The target is Stringent starvation protein B from Acetobacter.

Target sequence: MTLKLTAPTGVLPYRDWVRKELLDIARKAMVSMLSSGSSHLVYVTFLPDFPGVIVPQSVREDYPRSATIFLRIGRKEKVSIDQPHDTLSAEVIFEDGKPSTISIPFKAMTAFLDRQRNVKIDLGQPPQVQRGNVIPLRKW

Starting binder: GKLKYYQAPNGGPPAVFTNLDDDIEEFIRELEEMAEELKKEDSEDAKFLLEVVEFIIELLKEMQ

Backbone model:
């Protein structure tokens, strides 16, 4: 007697579940940093063409597939979390000399690093319909 | 990889953008030159930029 295991596509989306939990951890860390009396150096890697991302045009042109932003986060910095849109926001002066807000939805993030604690969270790619292709090629 | 930075309004630290996936060797060389220039300045913005530039160099060297 032979038992065959068959699983439908997408029944157990472990990768998406892990990413969601890691995003929650990164968000919690940044919320805590925003409330603290000290200043924290972080970086965030993100997809510049993901919906809701607002960055200066030269960033979008020069880093079209992936970009990393380094920020100081703390109570005195012009960085915030827009909770209704689940978005990291920072005020900066754009190329035209005018202040504006950069916006990076947490769902667009692929990595987060806390420099002071030396903690990196690898978030991976957002869930997509794309056929991502990491190829282990044959070797001889 | 180019480095771009944007000042905060009212004197906060700049936001710094880069791509960590570019040609690492040439980018490190450019960043080391920038770091030497930043060491000659004594402003709070230059101190922050230097901290970020040195950190990017560290990250790129670990990616080799």
């Amino acid at each position: 007697m032979t038992l065959k295991l068959t699983a439908p596509t997408g029944v157990l989306p472990y990768r998406d579940w892990v990413r969601k939990e890691l995003l929650d951890i990164a968000r919690k860390a940044m919320v805590s940093m925003l409330s603290s009396g000290s200043s924290h150096l972080v970086y965030v890697t993100f997809l510049p063409d993901f919906p809701g991302v607002i960055v200066p045009q030269s960033v979008r042109e020069d880093y079209p597939r992936s970009a990393t932003i380094f920020l100081r986060i703390g109570r005195k910095e012009k960085v915030s979390i827009d909770q209704p849109h689940d978005t990291l926001s920072a005020e900066v002066i754009f190329e035209d000399g005018k202040p504006s807000t950069i916006s990076i939805p947490f769902k667009a993030m692929t990595a987060f690093l806390d420099r002071q604690r030396n903690v990196k969270i690898d978030l991976g790619q957002p869930p997509q319909v794309q056929r991502g292709n990491v190829i282990p090629l044959r070797k001889w | 990889g180019k480095l771009k930075y944007y000042q905060a309004p009212n004197g906060g630290p700049p936001a710094v953008f880069t791509n960590l996936d570019d040609d690492i060797e040439e980018f490190i060389r450019e960043l080391e030159e920038m770091a030497e220039e930043l060491k000659k300045e004594d402003s709070e913005d230059a101190k922050f930029l230097l901290e970020v530039v040195e950190f990017i160099i560290e990250l790129l060297k670990e990616m080799q």

All structures and binding outcomes here are computed predictions, and none has been measured.

Assuming a variant with the binder swaps A8→L and D21→Y were built, would it be expected to beat the starting design? Probably not; it is predicted to fall far short. Both positions lie in loops. A8 only grazes the target's E91, V92 and I93, and D21 has no lasting contact. With both enlarged, the binder has no reliable placement on the target. Crowding is a possible cause, but neither swap can be singled out. The starting sequence remains the working design.

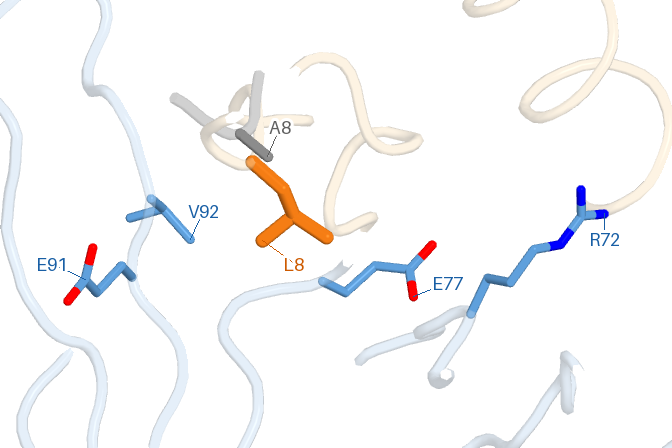
A8→L near the target's R72, E77, E91 and V92, with the old side chain gray, the new one orange and target residues blue. Only one of the repeated predictions is pictured each time, with dashes for its possible hydrogen bonds; the text counts only contacts that most of the models share.

Can you tell me whether V16→H with E58→Y improves or worsens predicted binding? It worsens it greatly. V16, on the binder's second strand, pairs its backbone with the target's F70, while E58, on the second helix, forms a salt bridge with the target's R115. Tyrosine cannot supply that charge, and histidine generally favors strands less than valine. Either change could explain why no convincing complex emerges.

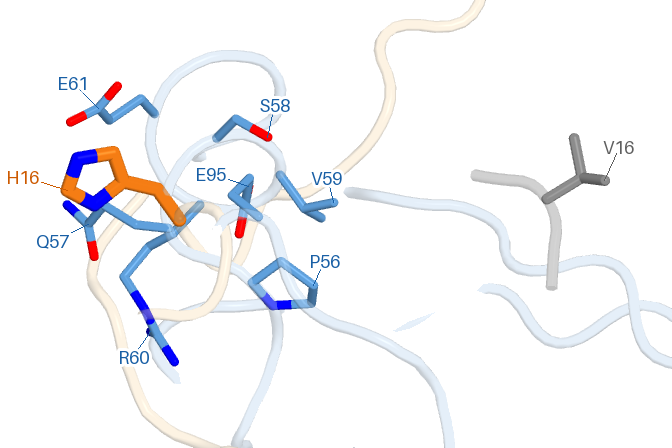
V16→H, with the variant laid onto the earlier design's pose and target residues including P56, S58, V59 and E95.

Would Q7→W strengthen the binder's modelled grip on the target? No, it is predicted to weaken it severely. Q7 sits in a binder loop and makes a backbone hydrogen bond with the target's I93. Tryptophan has the same backbone atoms, yet the variant does not dock with any certainty. Its large ring may be hard to accommodate while the loop holds that pairing.

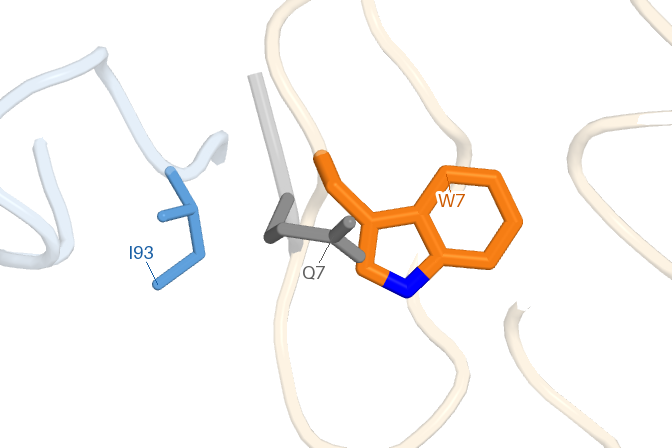
Q7→W beside the target's I93.

If Q7→I were made instead, would it outdo the working design? Probably not; predicted binding is far poorer. The binder's placement again becomes uncertain, so the backbone bond to the target's I93 cannot be counted on. Isoleucine branches next to the backbone and might favor a different loop shape, though the contacts do not establish a cause.

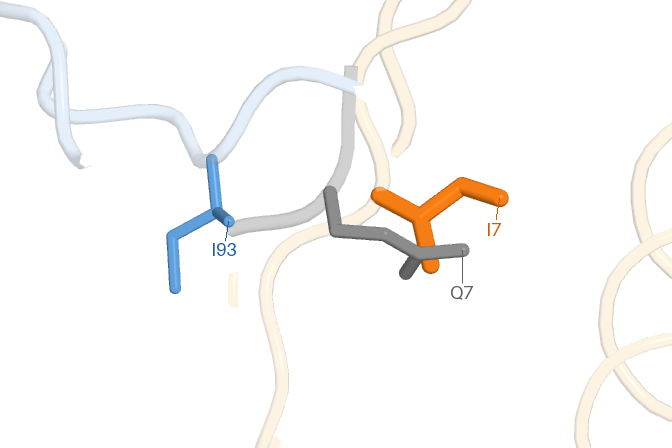
Q7→I beside the target's I93.

Does P9→F improve or worsen computed binding? It worsens it. In the binder's loop, P9 rests against the target's E91 and V92. Phenylalanine keeps both and also reaches the target's I93 and P99. Elsewhere, binder Y6 gains target F94 and binder F17 gains a backbone hydrogen bond to target Y63, while binder K4 leaves target S58. The wider contact does not pay, perhaps because proline's rigidity matters more here.

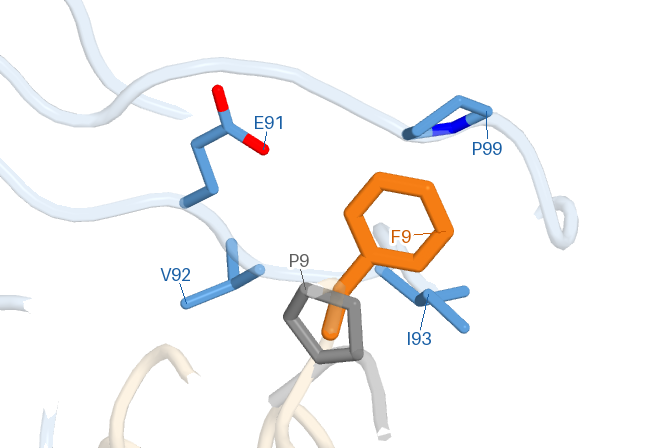
P9→F with the target's E91, V92, I93 and P99.

Would F55→K be expected to tighten the binder's hold? No, the modelled hold is much weaker. F55 projects from the binder's second helix onto the target's Y43, F70, L113 and R115. Lysine would put a positive charge on a largely hydrophobic patch, next to an arginine. That mismatch probably explains why the variant has no dependable bound arrangement.

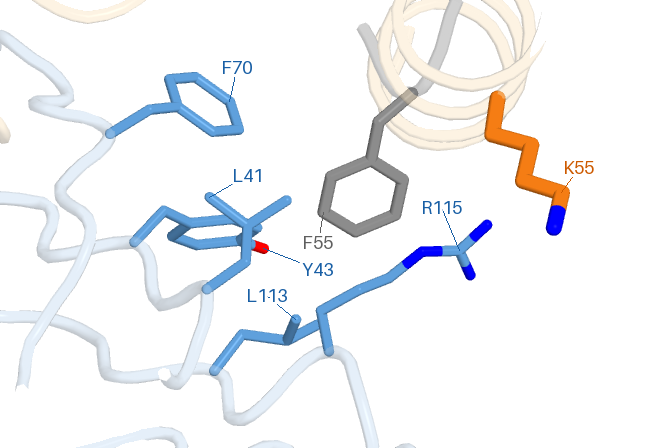
F55→K, with the variant laid onto the earlier design's pose, among the target's L41, Y43, F70, L113 and R115.

Assuming the Y6→V variant were built, would it beat the working design? Probably not; it is expected to bind far less well. Y6, on the binder's first strand, lies against the target's P56, V59, V92 and E95 and hydrogen-bonds to S58 and E95. Valine suits a strand but has neither the ring's reach nor its hydroxyl, a likely reason the binder no longer settles into a clear position.

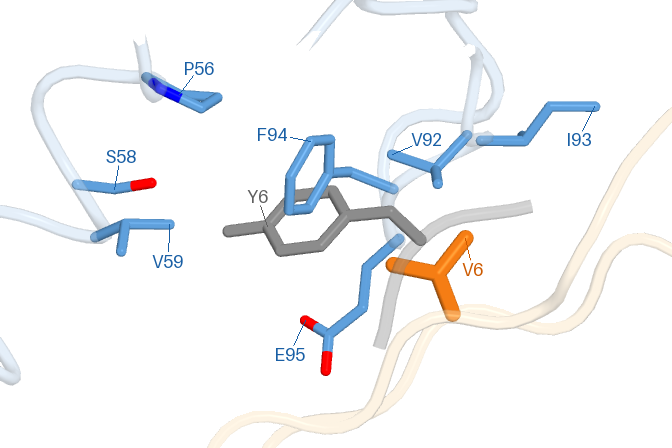
Y6→V among target residues including P56, S58, V59, V92 and E95.

Can you tell me whether V16→F helps or harms predicted binding? It harms it badly. The binder's V16 bonds backbone to backbone with the target's F70, and with phenylalanine there is no trustworthy complex to inspect. Together with the earlier histidine variant, this suggests that the strand prefers compact, branched valine to a ring, even though the hydrogen bond itself needs no side chain.

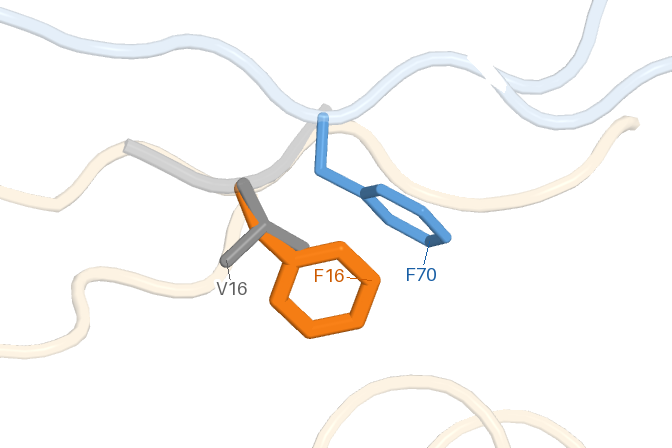
V16→F beside the target's F70.

Would V52→L strengthen how the binder grips the target in the model? No, the predicted grip is far weaker. V52, on the binder's second helix, nestles against the target's F70. Leucine is also hydrophobic and only one carbon larger, yet the docking becomes unreliable. Since the binder's F55, I56 and L59 gather around the same ring, there may be little room for a different shape.

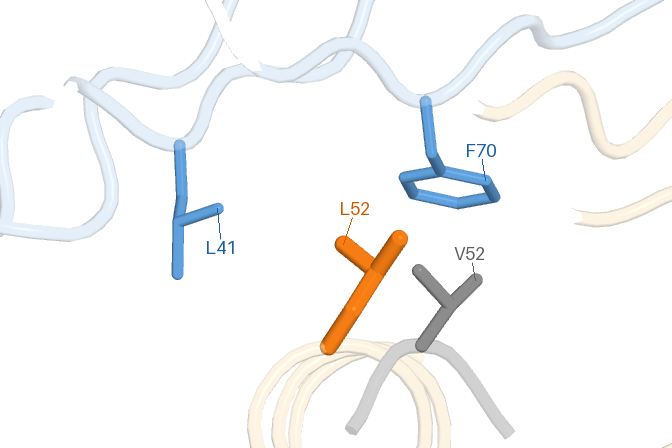
V52→L near the target's L41 and F70.

Were the P9→R variant made, would it surpass the working design? Probably not; its computed binding falls short. Arginine gives up proline's contact with the target's V92, keeps E91 and adds a backbone hydrogen bond to it, and reaches I93 and P99. The binder's K4 also stops resting on the target's S58 and D62. Both an aromatic and a charged replacement fare worse, which supports the idea that proline shapes this loop.

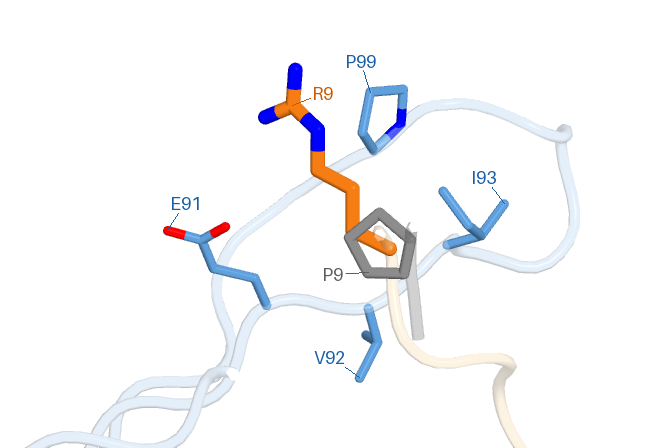
P9→R with the target's E91, V92, I93 and P99.

Does K4→I with N10→A improve or worsen expected binding? It worsens it sharply. K4, on the binder's first strand, runs along the target's S58, V59, D62 and Y63 and forms a salt bridge with D62. Isoleucine touches only D62 and Y63, with no charge to pair, and the binder's Y6 loses its hold on the target's E95. Loop position 10 just brushes the target's K78 either way. The contacts point toward K4, but the swaps are not tested separately.

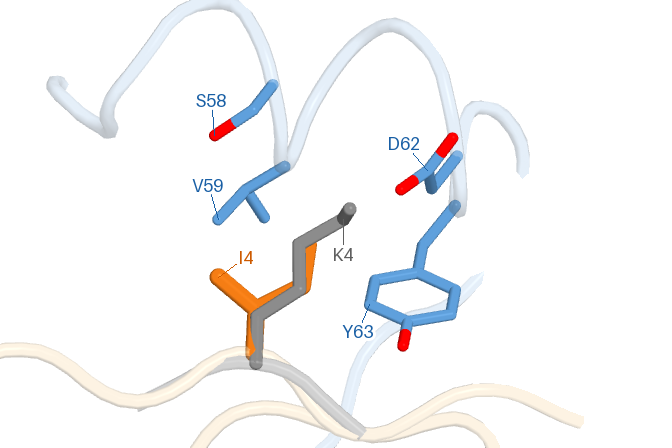
K4→I with the target's S58, V59, D62 and Y63.

Would Q7→P with P13→S strengthen the modelled grip? Yes, binding is predicted to strengthen, and this becomes the working design. The binder's P7 keeps the backbone bond with the target's I93, which proline can accept through its carbonyl, and also leans on that residue. Further along the loop, S13 retains proline's contacts with the target's R72 and E77 and adds hydrogen bonds to both backbones. Binder N10 also gains a backbone bond to target K78.

Serine offers a hydroxyl and a backbone NH that proline lacks, while the new proline may steady the loop in a way tryptophan and isoleucine do not. The credit belongs to the pair.

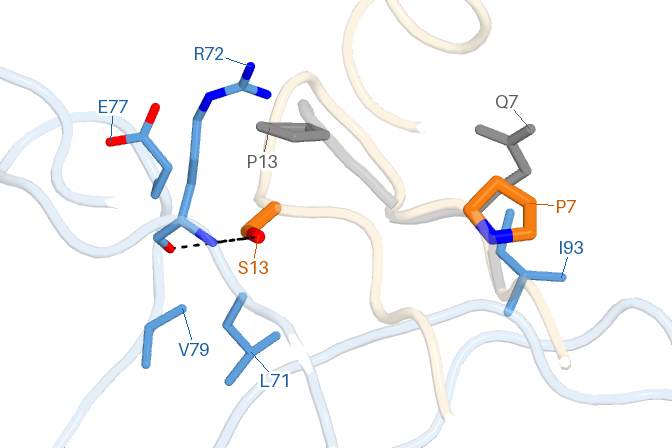
Q7→P and P13→S with the target's L71, R72, E77, V79 and I93.

Assuming I24→D were added, would it beat the new working design? Most likely, yes; predicted binding improves, and the swap is carried forward. Neither residue makes a stable target contact from this binder loop, so direct contacts do not explain the gain. The nearby binder residue L20 does now reach the target's F70. Aspartate may suit a loop in water better than isoleucine, or may subtly reposition it.

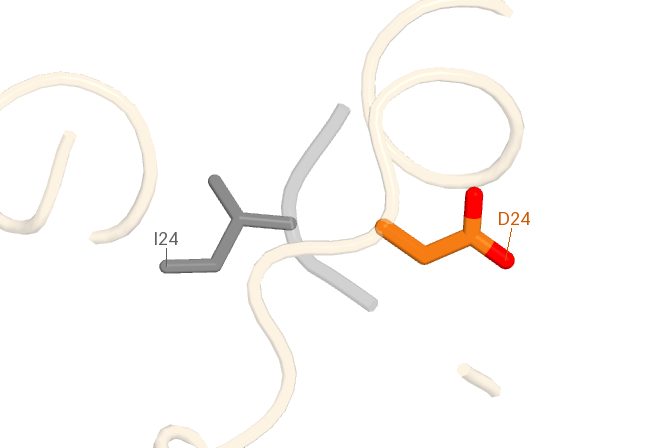
I24→D, with no target residue close enough to be drawn.

Can you tell me whether F48→D improves or worsens modelled binding? It worsens it by a wide margin. In the working design, F48 on the second helix covers the target's L71 and R72. Aspartate forms salt bridges with the target's R72 and K76 but loses L71. Farther away, binder K4 slips from target S58 and V59, and binder F17 from target P56. The new charge pairs apparently cannot replace the ring's packing, and aspartate is also a poor helix former.

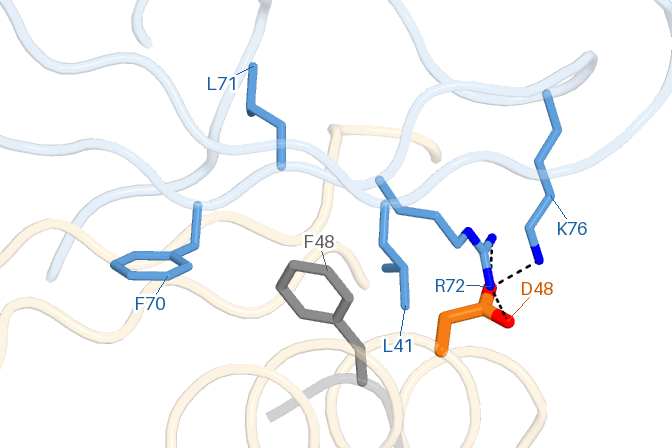
F48→D with the target's L41, F70, L71, R72 and K76.

Would L20→H give a firmer predicted hold? No, the computed hold weakens. From the loop after the binder's second strand, L20 touches the target's Y43, T68 and F70, whereas histidine keeps only T68. The binder's L59 also loses the target's F70. A more polar side chain seems less suited to the edge of this aromatic patch, and leucine stays.

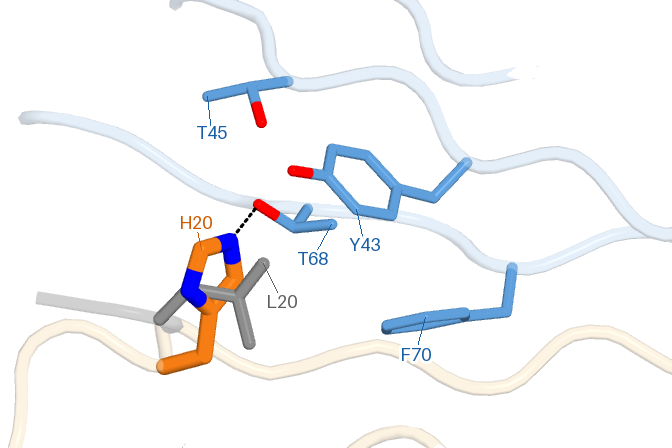
L20→H with the target's Y43, T45, T68 and F70.

If G11→S and P14→Y were built in together, would they beat the working design? Probably not; predicted binding is about even, so neither loop swap is kept. The binder's G11 only skims the target's K76, while serine sits against K76 and E77 and makes a backbone hydrogen bond to R72. Position 14 makes scant contact as either residue. Meanwhile, binder S13 loses its bond to target R72 and binder K4 leaves target S58 and V59, so gains and losses may cancel.

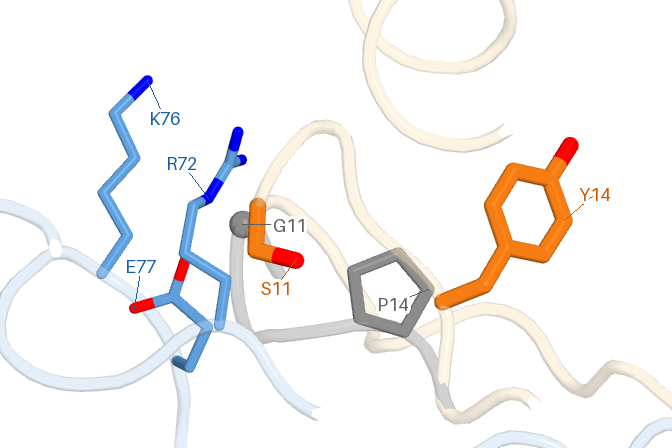
G11→S and P14→Y near the target's R72, K76 and E77.

Does P7→R with T18→V improve or worsen predicted binding? Neither; it looks neutral, and the working design is unchanged. The binder's loop residue 7 and strand residue 18 keep their backbone bonds to the target's I93 and T68, respectively. Valine adds contact with the target's F70 as the binder's L20 loses it. In this setting position 7 can hold a long side chain, so size alone is unlikely to explain the earlier results there.

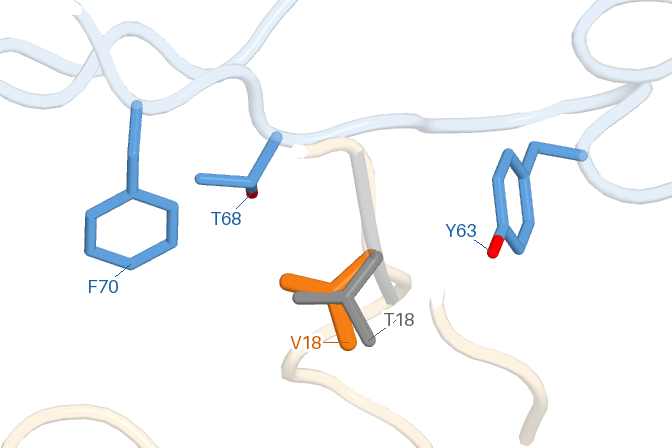
T18→V with the target's Y63, T68 and F70.

Which design comes out best overall? The one carrying Q7→P, P13→S and I24→D, which has a confidently modelled interface and is predicted to bind far better than the start.

Its sequence is: GKLKYYPAPNGGSPAVFTNLDDDDEEFIRELEEMAEELKKEDSEDAKFLLEVVEFIIELLKEMQ

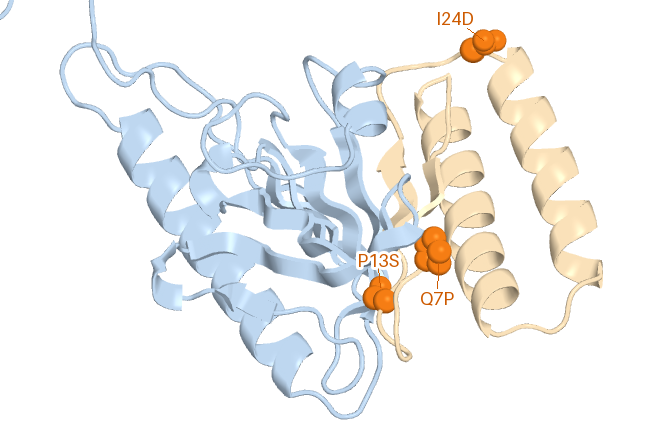
The whole final complex, with the target pale blue, the binder pale orange and the side chains that differ from the start as orange spheres.

What does this target want from a binder? The predictions favor backbone pairing from binder positions 7, 16 and 18 to the target's I93, F70 and T68, with valine at 16. Around that pairing, they favor a positive K4 beside the target's D62, a Y6 that both packs and hydrogen-bonds, proline at 9, and P7 together with a small polar S13. The binder's F17, never swapped, sits among hydrophobic target residues including F46, V59 and I69.

On the target's Y43 and F70 patch, they favor closely fitted hydrophobic side chains from the binder's L20, V52 and F55, with aromatic F48 alongside and aspartate at 24, away from direct contact. They disfavor charges at binder positions 48 and 55, histidine at 20, rings at 16, leucine at 52, valine at 6, and tryptophan or isoleucine at 7. Extra contacts or salt bridges alone do not ensure better predicted binding when they cost an existing fit.